Tuning a minibinder against an HD domain-containing protein

The target was an HD domain-containing protein from the Patescibacteria group.

Target sequence: MDETTKKKLQKELLNLITKQFKLDIGSDHGLSHWKRVEEIGRYLAKYTEADLEVVYLFSYLHDSKRENEGPDQEHGRRASLFIKELYNKSTNPLAISSEQLNQLVFACEYHSDPRAKSDDITVQTCWDADRLDLWRIGIVPHKHFLNTDFAKQEKVIQFWHK

Starting minibinder: SLSREEKIRILEKIKEELEEMIREVIRMIEELKAKKANLGSEEFARLYSELTEILDIITFALVENTELVNALIRKP

This is the structural model for those sequences.
Amino acid sequence: MDETTKKKLQKELLNLITKQFKLDIGSDHGLSHWKRVEEIGRYLAKYTEADLEVVYLFSYLHDSKRENEGPDQEHGRRASLFIKELYNKSTNPLAISSEQLNQLVFACEYHSDPRAKSDDITVQTCWDADRLDLWRIGIVPHKHFLNTDFAKQEKVIQFWHK
Amino acid sequence: SLSREEKIRILEKIKEELEEMIREVIRMIEELKAKKANLGSEEFARLYSELTEILDIITFALVENTELVNALIRKP
């Protein structure tokens, strides 16, 4: 897929997400969070070799179905259902394989489930990118909360301190 | 019913308690690792898995608690 088509699909996807997003786009789970998770995820993927497209899509989709800034136990499940809905449209804006879809759905559905585990480096990189953005709310992302060996390094954790 | 200020005060106290619990569980994990040679590999793996699961639960609770505090502070 050429870059012009890819950028068009990314813009279309962002419009679909923002049109249905129920919270303030400027809130703690809004657009700036999504952009930071994308930035962190791209950085981590250089070292974990995660699938960049899955990491990109996770960044914008994992919180897309939030209804609350605090406890929202079902937002991961709602995100996974939203992704499946988008994938099944005739003009599917995700442009990913079924394997990438499985990774994306799992990563989004379980990203805030304390009992969920994954051996998939792409899923782990997605979760680490999200958890490294905890600095935004004044929480230090301690290494035991991270999944990839690369992200557990103190220099990596501290680099995202803002 | 509780006022906005009372909710913030309670949640800040809970935040402090959750942070202390996280530090304590991390200390327990490090102590377990130091005892690894004295334990069977299966027993170590079980205890390590249990402690890391507890740590994840508390950490997600801290995140949710902090997000609630921030949301209350941002709304005048």
């Amino acid at each position: 897929m050429d870059e012009t088509t890819k950028k068009k699909l990314q813009k279309e996807l962002l419009n679909l997400i923002t049109k249905q997003f129920k919270l303030d786009i400027g809130s703690d789970h809004g657009l700036s969070h999504w952009k930071r998770v994308e930035e962190i995820g791209r950085y981590l993927a250089k070292y974990t070799e995660a699938d960049l497209e899955v990491v990109y899509l996770f960044s914008y989709l994992h919180d897309s179905k939030r209804e609350n800034e605090g406890p929202d136990q079902e937002h991961g499940r709602r995100a996974s259902l939203f992704i499946k809905e988008l994938y099944n449209k005739s003009t599917n804006p995700l442009a990913i394989s079924s394997e990438q879809l499985n990774q994306l759905v799992f990563a989004c559905e379980y990203h805030s489930d304390p009992r969920a585990k994954s051996d998939d480096i792409t899923v782990q990189t997605c979760w680490d990118a999200d958890r490294l953005d905890l600095w935004r709310i004044g929480i230090v992302p301690h290494k035991h909360f991270l999944n990839t060996d690369f992200a557990k390094q103190e220099k990596v954790i501290q680099f995202w301190h803002k | 019913s509780l006022s906005r200020e009372e909710k913030i005060r309670i949640l800040e106290k809970i935040k402090e308690e959750l942070e202390e619990m996280i530090r304590e569980v991390i200390r327990m994990i490090e102590e377990l690792k130091a005892k690894k040679a004295n334990l069977g590999s299966e027993e170590f793996a079980r205890l390590y898995s249990e402690l890391t699961e507890i740590l994840d639960i508390i950490t997600f609770a801290l995140v949710e608690n902090t997000e609630l505090v921030n949301a209350l502070i941002r709304k005048p």

Every structure and binding outcome here was predicted by computation, and none was measured.

We began with phenylalanine in place of the binder's Leu55, which lay against the target's His142 and His144, and aspartate in place of Glu64, which touched target Pro71. The modeled complex suggested no real change in binding, so the starting design remained the current lead. Phe55 also reached target Phe145, to no evident benefit, and Asp64 still met Pro71.

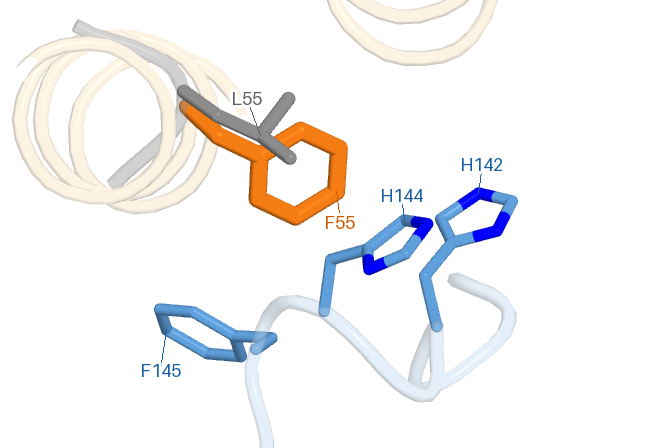
Phenylalanine in place of Leu55 near His142, His144 and Phe145, with the old side chain gray, the new one orange and target residues blue. The close-ups each come from a single predicted structure, whose polar contacts are dashed; a bond that most other predictions lack is treated as absent in the text.

Next came methionine in place of Thr59, which hydrogen-bonded to target His142 and touched Phe145, and glutamate in place of Val63, which sat against target Leu134 and Ile139. Carrying both, the binder was predicted to bind better and became the current lead. Met59 lay against His142 and Phe145, while Glu63 formed a salt bridge with target Arg136. Either nonpolar packing or charge pairing could have helped.

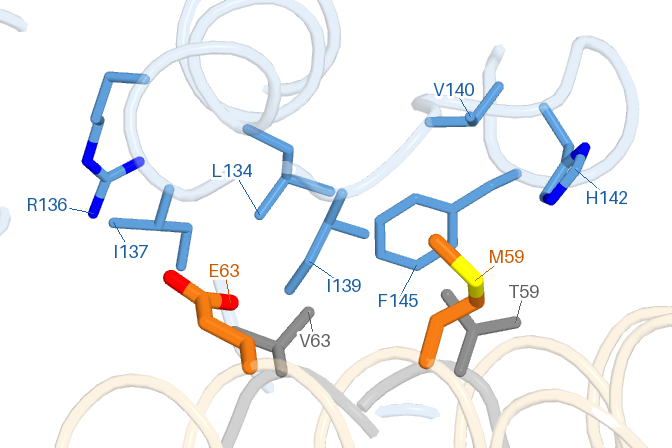
Glutamate at 63 and methionine at 59, with target Leu134, Arg136, His142 and Phe145.

We then tried valine in place of Ile22, which grazed target His142, and glycine in place of Ala71, which touched target Glu69. Predicted binding held steady, and neither mutation was kept. Val22 settled against His142 and Gly71 made no lasting contact, suggesting that these edge positions contributed little.

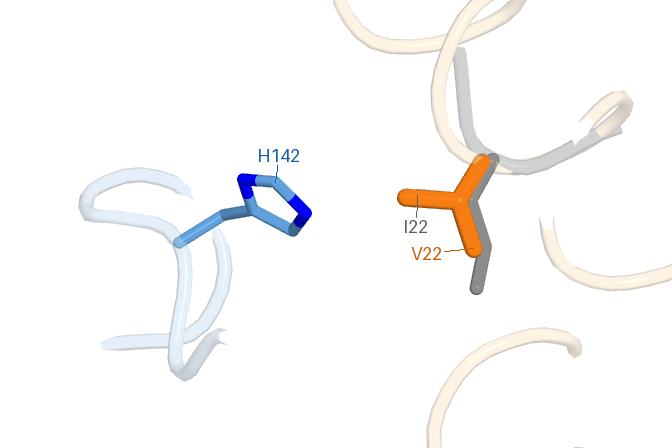
Valine in place of Ile22, beside target His142.

Another design had tyrosine in place of Leu62, which rested on target Ile139, and threonine in place of Glu64, by now against target Gly70 and Pro71. This binder was predicted to fall far short of the current lead. Both new residues kept those partners, although binder Leu68 lost Pro71. The contacts did little to explain so large a drop.

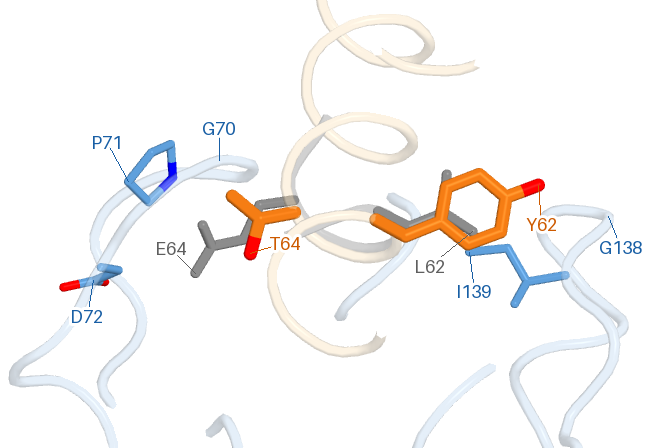
Threonine at 64 and tyrosine at 62, with target Gly70, Pro71 and Ile139.

Then came arginine in place of Glu64 and glutamate in place of Leu68, replacing two residues that lay on target Gly70 and Pro71. Against the current lead, the pair was predicted to make a much poorer binder. The binder shifted, with Arg64 hydrogen-bonding to the backbone of target His144 and Glu68 just brushing that residue. The mutations may have dislodged the helix from the Pro71 loop.

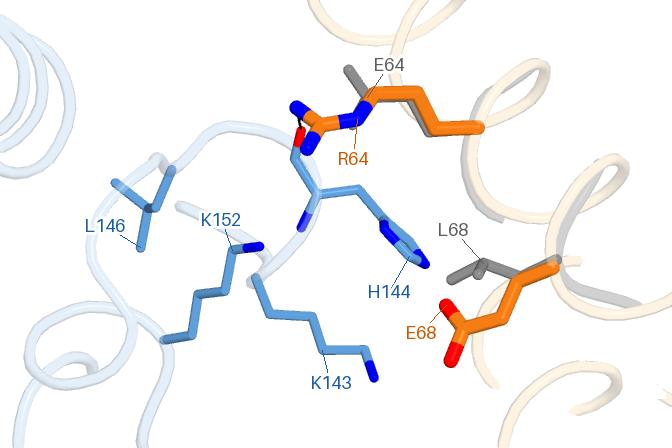
Arginine at 64 and glutamate at 68 near target Lys143 and His144, with the earlier binder laid onto the new pose.

We turned to aspartate in place of Glu30, which paired with target Lys143 and hydrogen-bonded to His144, and proline in place of Glu64 on the Pro71 loop. Given these, the model expected greatly diminished binding. The shorter Asp30 lost both bonds. Pro64 kept its neighbors, but proline cannot donate a backbone hydrogen bond and may have strained the helix.

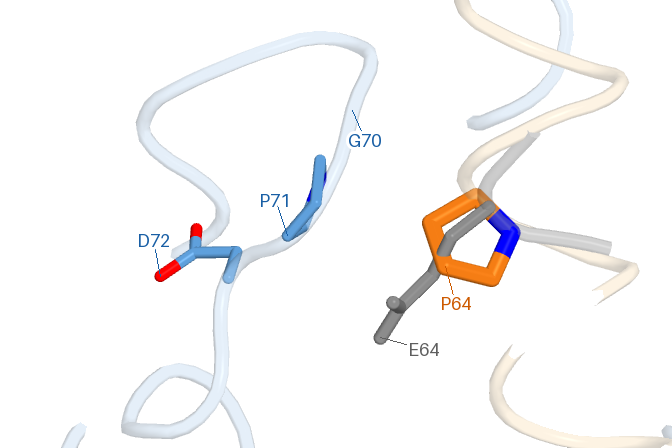
Proline in place of Glu64, beside target Gly70, Pro71 and Asp72.

The next design put lysine in place of Asp56, which touched target Pro114 and Phe145, and glycine in place of Glu67, which engaged target His29, Arg136 and Ile137. The modeled complex suggested tighter binding, and this became the current lead. Lys56 kept the packing and added hydrogen bonds to the backbone of target Pro114 and Ala116, whose carbonyl oxygens would suit its long, positive side chain. Gly67 gave up the old contacts, but binder Glu63 took over the bond to His29. Either mutation could have supplied the gain.

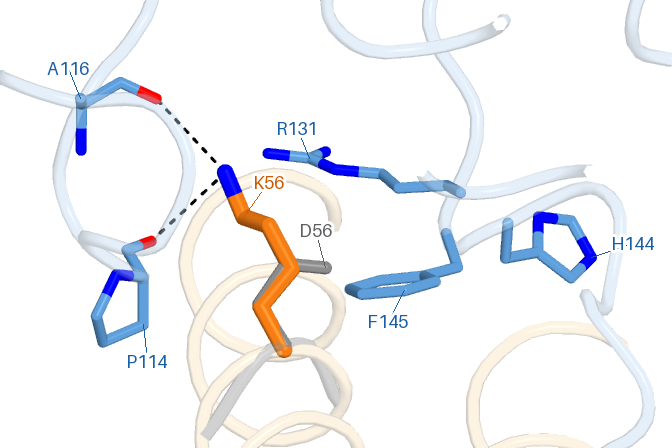
Lysine in place of Asp56, with target Pro114, Ala116 and Phe145.

We next put alanine in place of Val25, which had no stable target contact, and aspartate in place of Glu64, against target Gly70 and Pro71. Carrying these, the binder was predicted to bind like the current lead, which stayed. Ala25 remained out of contact and Asp64 kept both partners, so a shorter acid seemed sufficient.

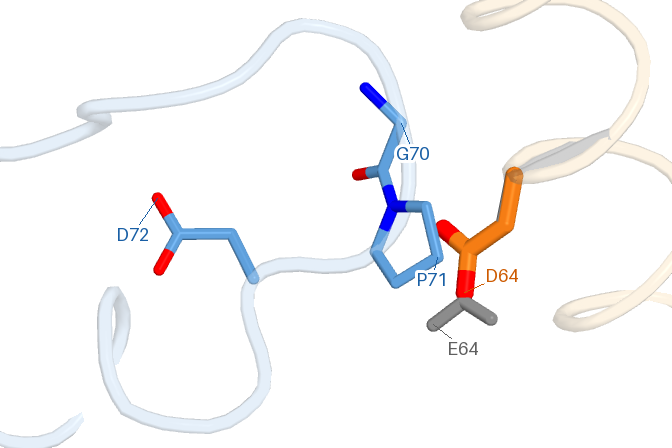
Aspartate in place of Glu64, beside target Gly70 and Pro71.

Then we introduced leucine in place of Glu53, which formed a salt bridge with target Arg115, and isoleucine in place of Glu63, which bonded to target His29 and touched Leu134. What we saw in the model was steady binding, so the lead stood. Leu53 lay against Pro114 and Arg115, and Ile63 against Leu134, Ile139 and Phe145. Nonpolar packing apparently compensated for the lost polar bonds.

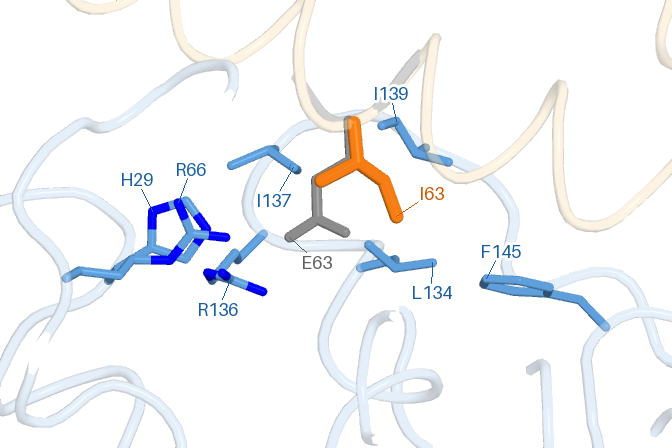
Isoleucine in place of Glu63, with target His29, Leu134, Ile139 and Phe145.

Another design placed arginine in place of Glu63, the partner of target His29 and Leu134, and glutamate in place of Leu68, on target Gly70 and Pro71. It was predicted to underperform the current lead by a wide margin. Arg63 found a salt bridge with target Asp130 but came close to target Arg66, and Glu68 barely reached its loop. Charge repulsion or weaker packing may have outweighed the new bridge.

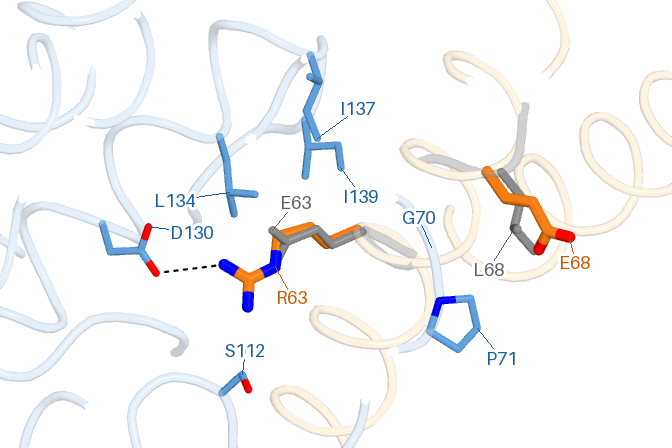
Arginine at 63 and glutamate at 68, with target Gly70, Pro71, Asp130 and Leu134.

We moved to methionine in place of Ile22, at the fringe of target His142, and phenylalanine in place of Leu62, on target Ile139. These were predicted to leave a far poorer binder than the current lead. Met22 only brushed target Phe145. Phe62 still met Ile139, but binder Lys56 and Phe60 lost Phe145, and Met59 lost His142. As with tyrosine, a ring at 62 may have fitted poorly, though neither was tried alone.

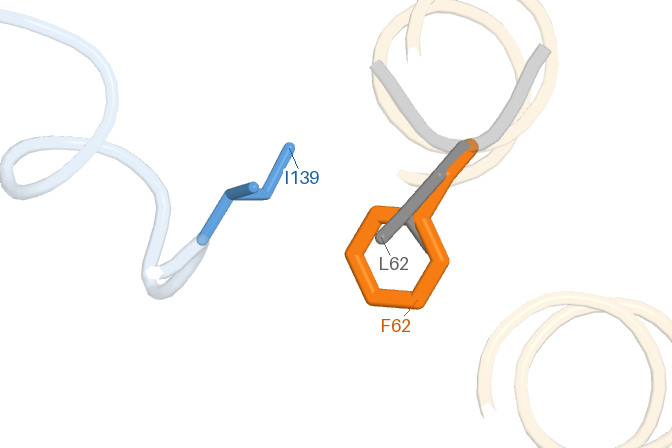
Phenylalanine in place of Leu62, beside target Ile139.

Next was tyrosine in place of both Glu30, which hydrogen-bonded to target His144, and Lys33, which sat near the like-charged target Lys143. The model expected essentially unaltered binding, and the lead was retained. Tyr30 made no stable contact and Tyr33 grazed His144. The bond from 30 thus looked dispensable, pointing to proline as the likelier problem in the Asp30 design.

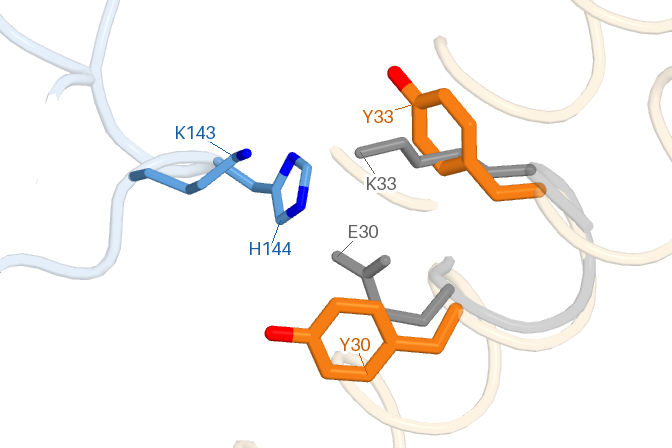
Tyrosines at 30 and 33, near target Lys143 and His144.

We then combined isoleucine in place of Glu63, beside target His29 and Leu134, with glutamate in place of Leu68, on the Pro71 loop. The modeled complex suggested little change, so neither was adopted. Ile63 again met Leu134, Ile139 and Phe145, while Glu68 hardly touched the target. Since Glu68 was tolerated here, the arginines at 63 and 64 became the likelier causes of those earlier losses.

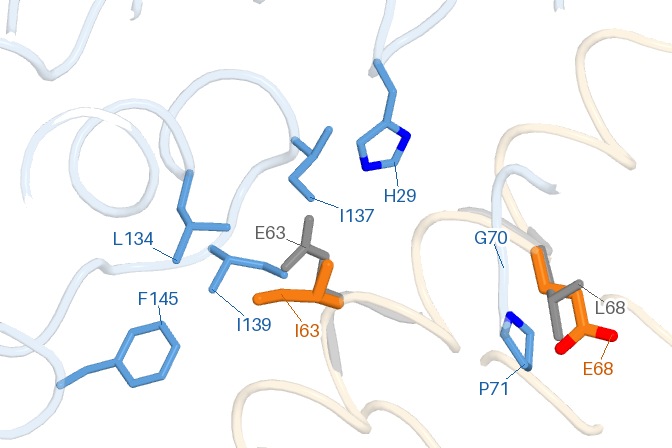
Isoleucine at 63 and glutamate at 68, with target Gly70, Pro71, Leu134, Ile139 and Phe145.

The following design restored valine in place of Glu63, the partner of target His29 and Leu134, with aspartate in place of Glu64, by target Gly70 and Pro71. It was predicted to bind like the current lead, which stayed. Val63 touched target Ile139, and Asp64 held the loop. That valine served as well hinted that Met59 had driven the gain it shared with Glu63.

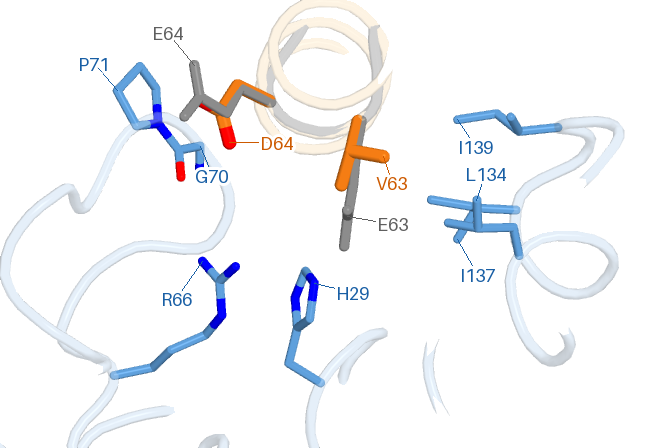
Valine at 63 and aspartate at 64, with target His29, Gly70, Pro71 and Ile139.

We also tried arginine in place of Lys56, which bonded to the backbone of target Pro114 and Ala116, and valine in place of Ile57, on Pro114. Predicted binding was steady, and the lead stood. Arg56 kept only the Pro114 bond and approached the positive target Lys117, while Val57 still touched Pro114. Either long, basic side chain seemed adequate at 56.

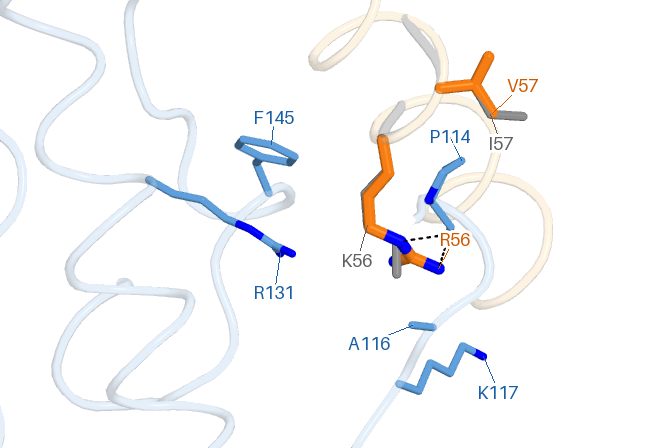
Arginine at 56 and valine at 57, with target Pro114, Ala116 and Lys117.

Then came glycine in place of Ser49, which hydrogen-bonded to target Lys117, and methionine in place of Leu68, on target Gly70 and Pro71. This binder was predicted to match the current lead and did not replace it. Gly49 lost contact and Met68 kept only Pro71, so the missing interactions probably mattered little.

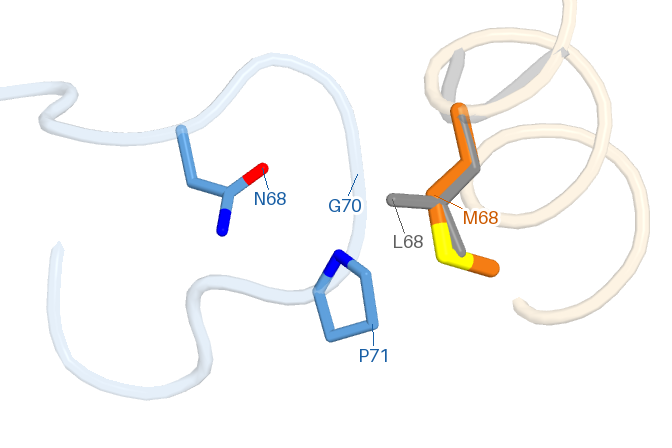
Methionine in place of Leu68, beside target Gly70 and Pro71.

We next put aspartate in place of Leu62, on target Ile139, and valine in place of Gly67, which skimmed target Glu69 and Gly70. Against the current lead, the prediction was a much poorer binder. The model could not place it reliably, so any explanation is tentative. A charge would suit Ile139 badly, and branched valine might have crowded the loop.

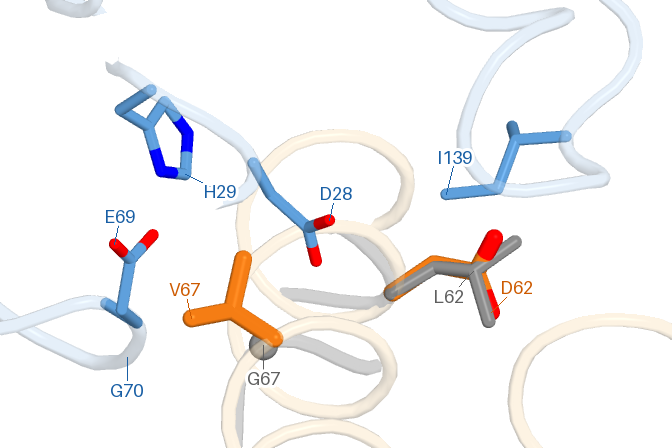
Aspartate at 62 and valine at 67, laid onto the earlier design's pose, with target Glu69, Gly70 and Ile139.

Another design had asparagine in place of Met59, against target His142 and Phe145, and glutamine in place of Leu68, on the Pro71 loop. Given these, the model expected sharply diminished binding and found no trustworthy arrangement for the complex. Because 68 had accepted glutamate and methionine, the likelier cause was the short, polar Asn59 facing those two rings.

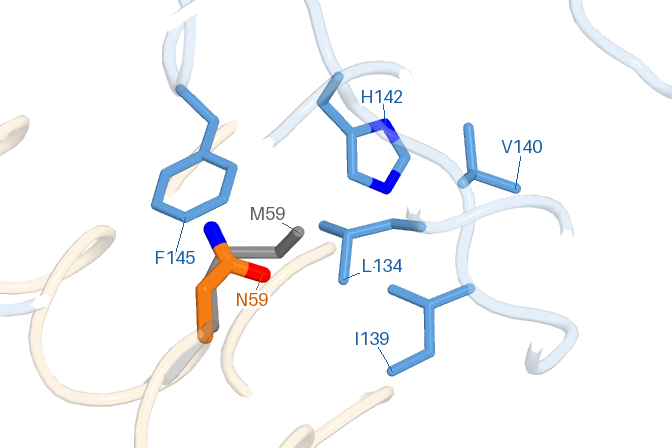
Asparagine in place of Met59, laid onto the earlier design's pose, with target His142 and Phe145.

The best design overall carried Lys56, Met59, Glu63 and Gly67. It was predicted to bind better than the starting design, with a confidently modeled interface.

Final sequence: SLSREEKIRILEKIKEELEEMIREVIRMIEELKAKKANLGSEEFARLYSELTEILKIIMFALEENTGLVNALIRKP

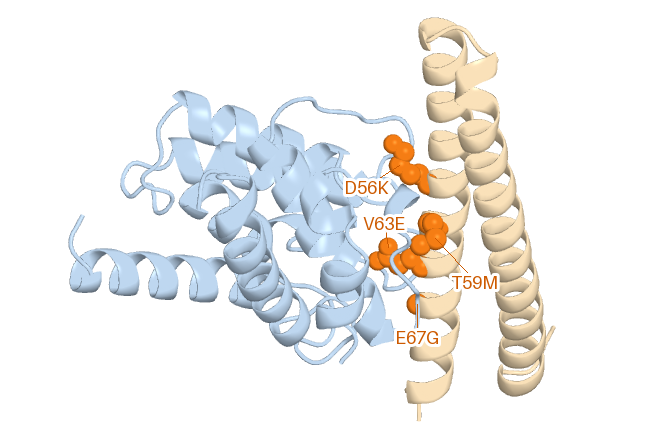
The final complex, with the target pale blue, the binder pale orange and side chains that differ from the start as orange spheres.

So what did this target want? The predictions favored an interface carried mainly by the binder's second helix, with lysine or arginine at 56 reaching the target's Pro114 backbone, methionine at 59 against His142 and Phe145, and leucine at 62 on Ile139. Phe60, never varied, lay against target Ser112, Pro114 and Phe145. Position 63 accepted glutamate, valine or isoleucine, 64 did best with an acid, and glycine served at 67. Positions 30, 49, 53 and 68 were more forgiving.

The predictions disfavored designs with asparagine at 59, a ring or an acid at 62, arginine at 63 or 64, threonine or proline at 64, or valine at 67. Since mutations always came in pairs, each of these preferences remains an inference.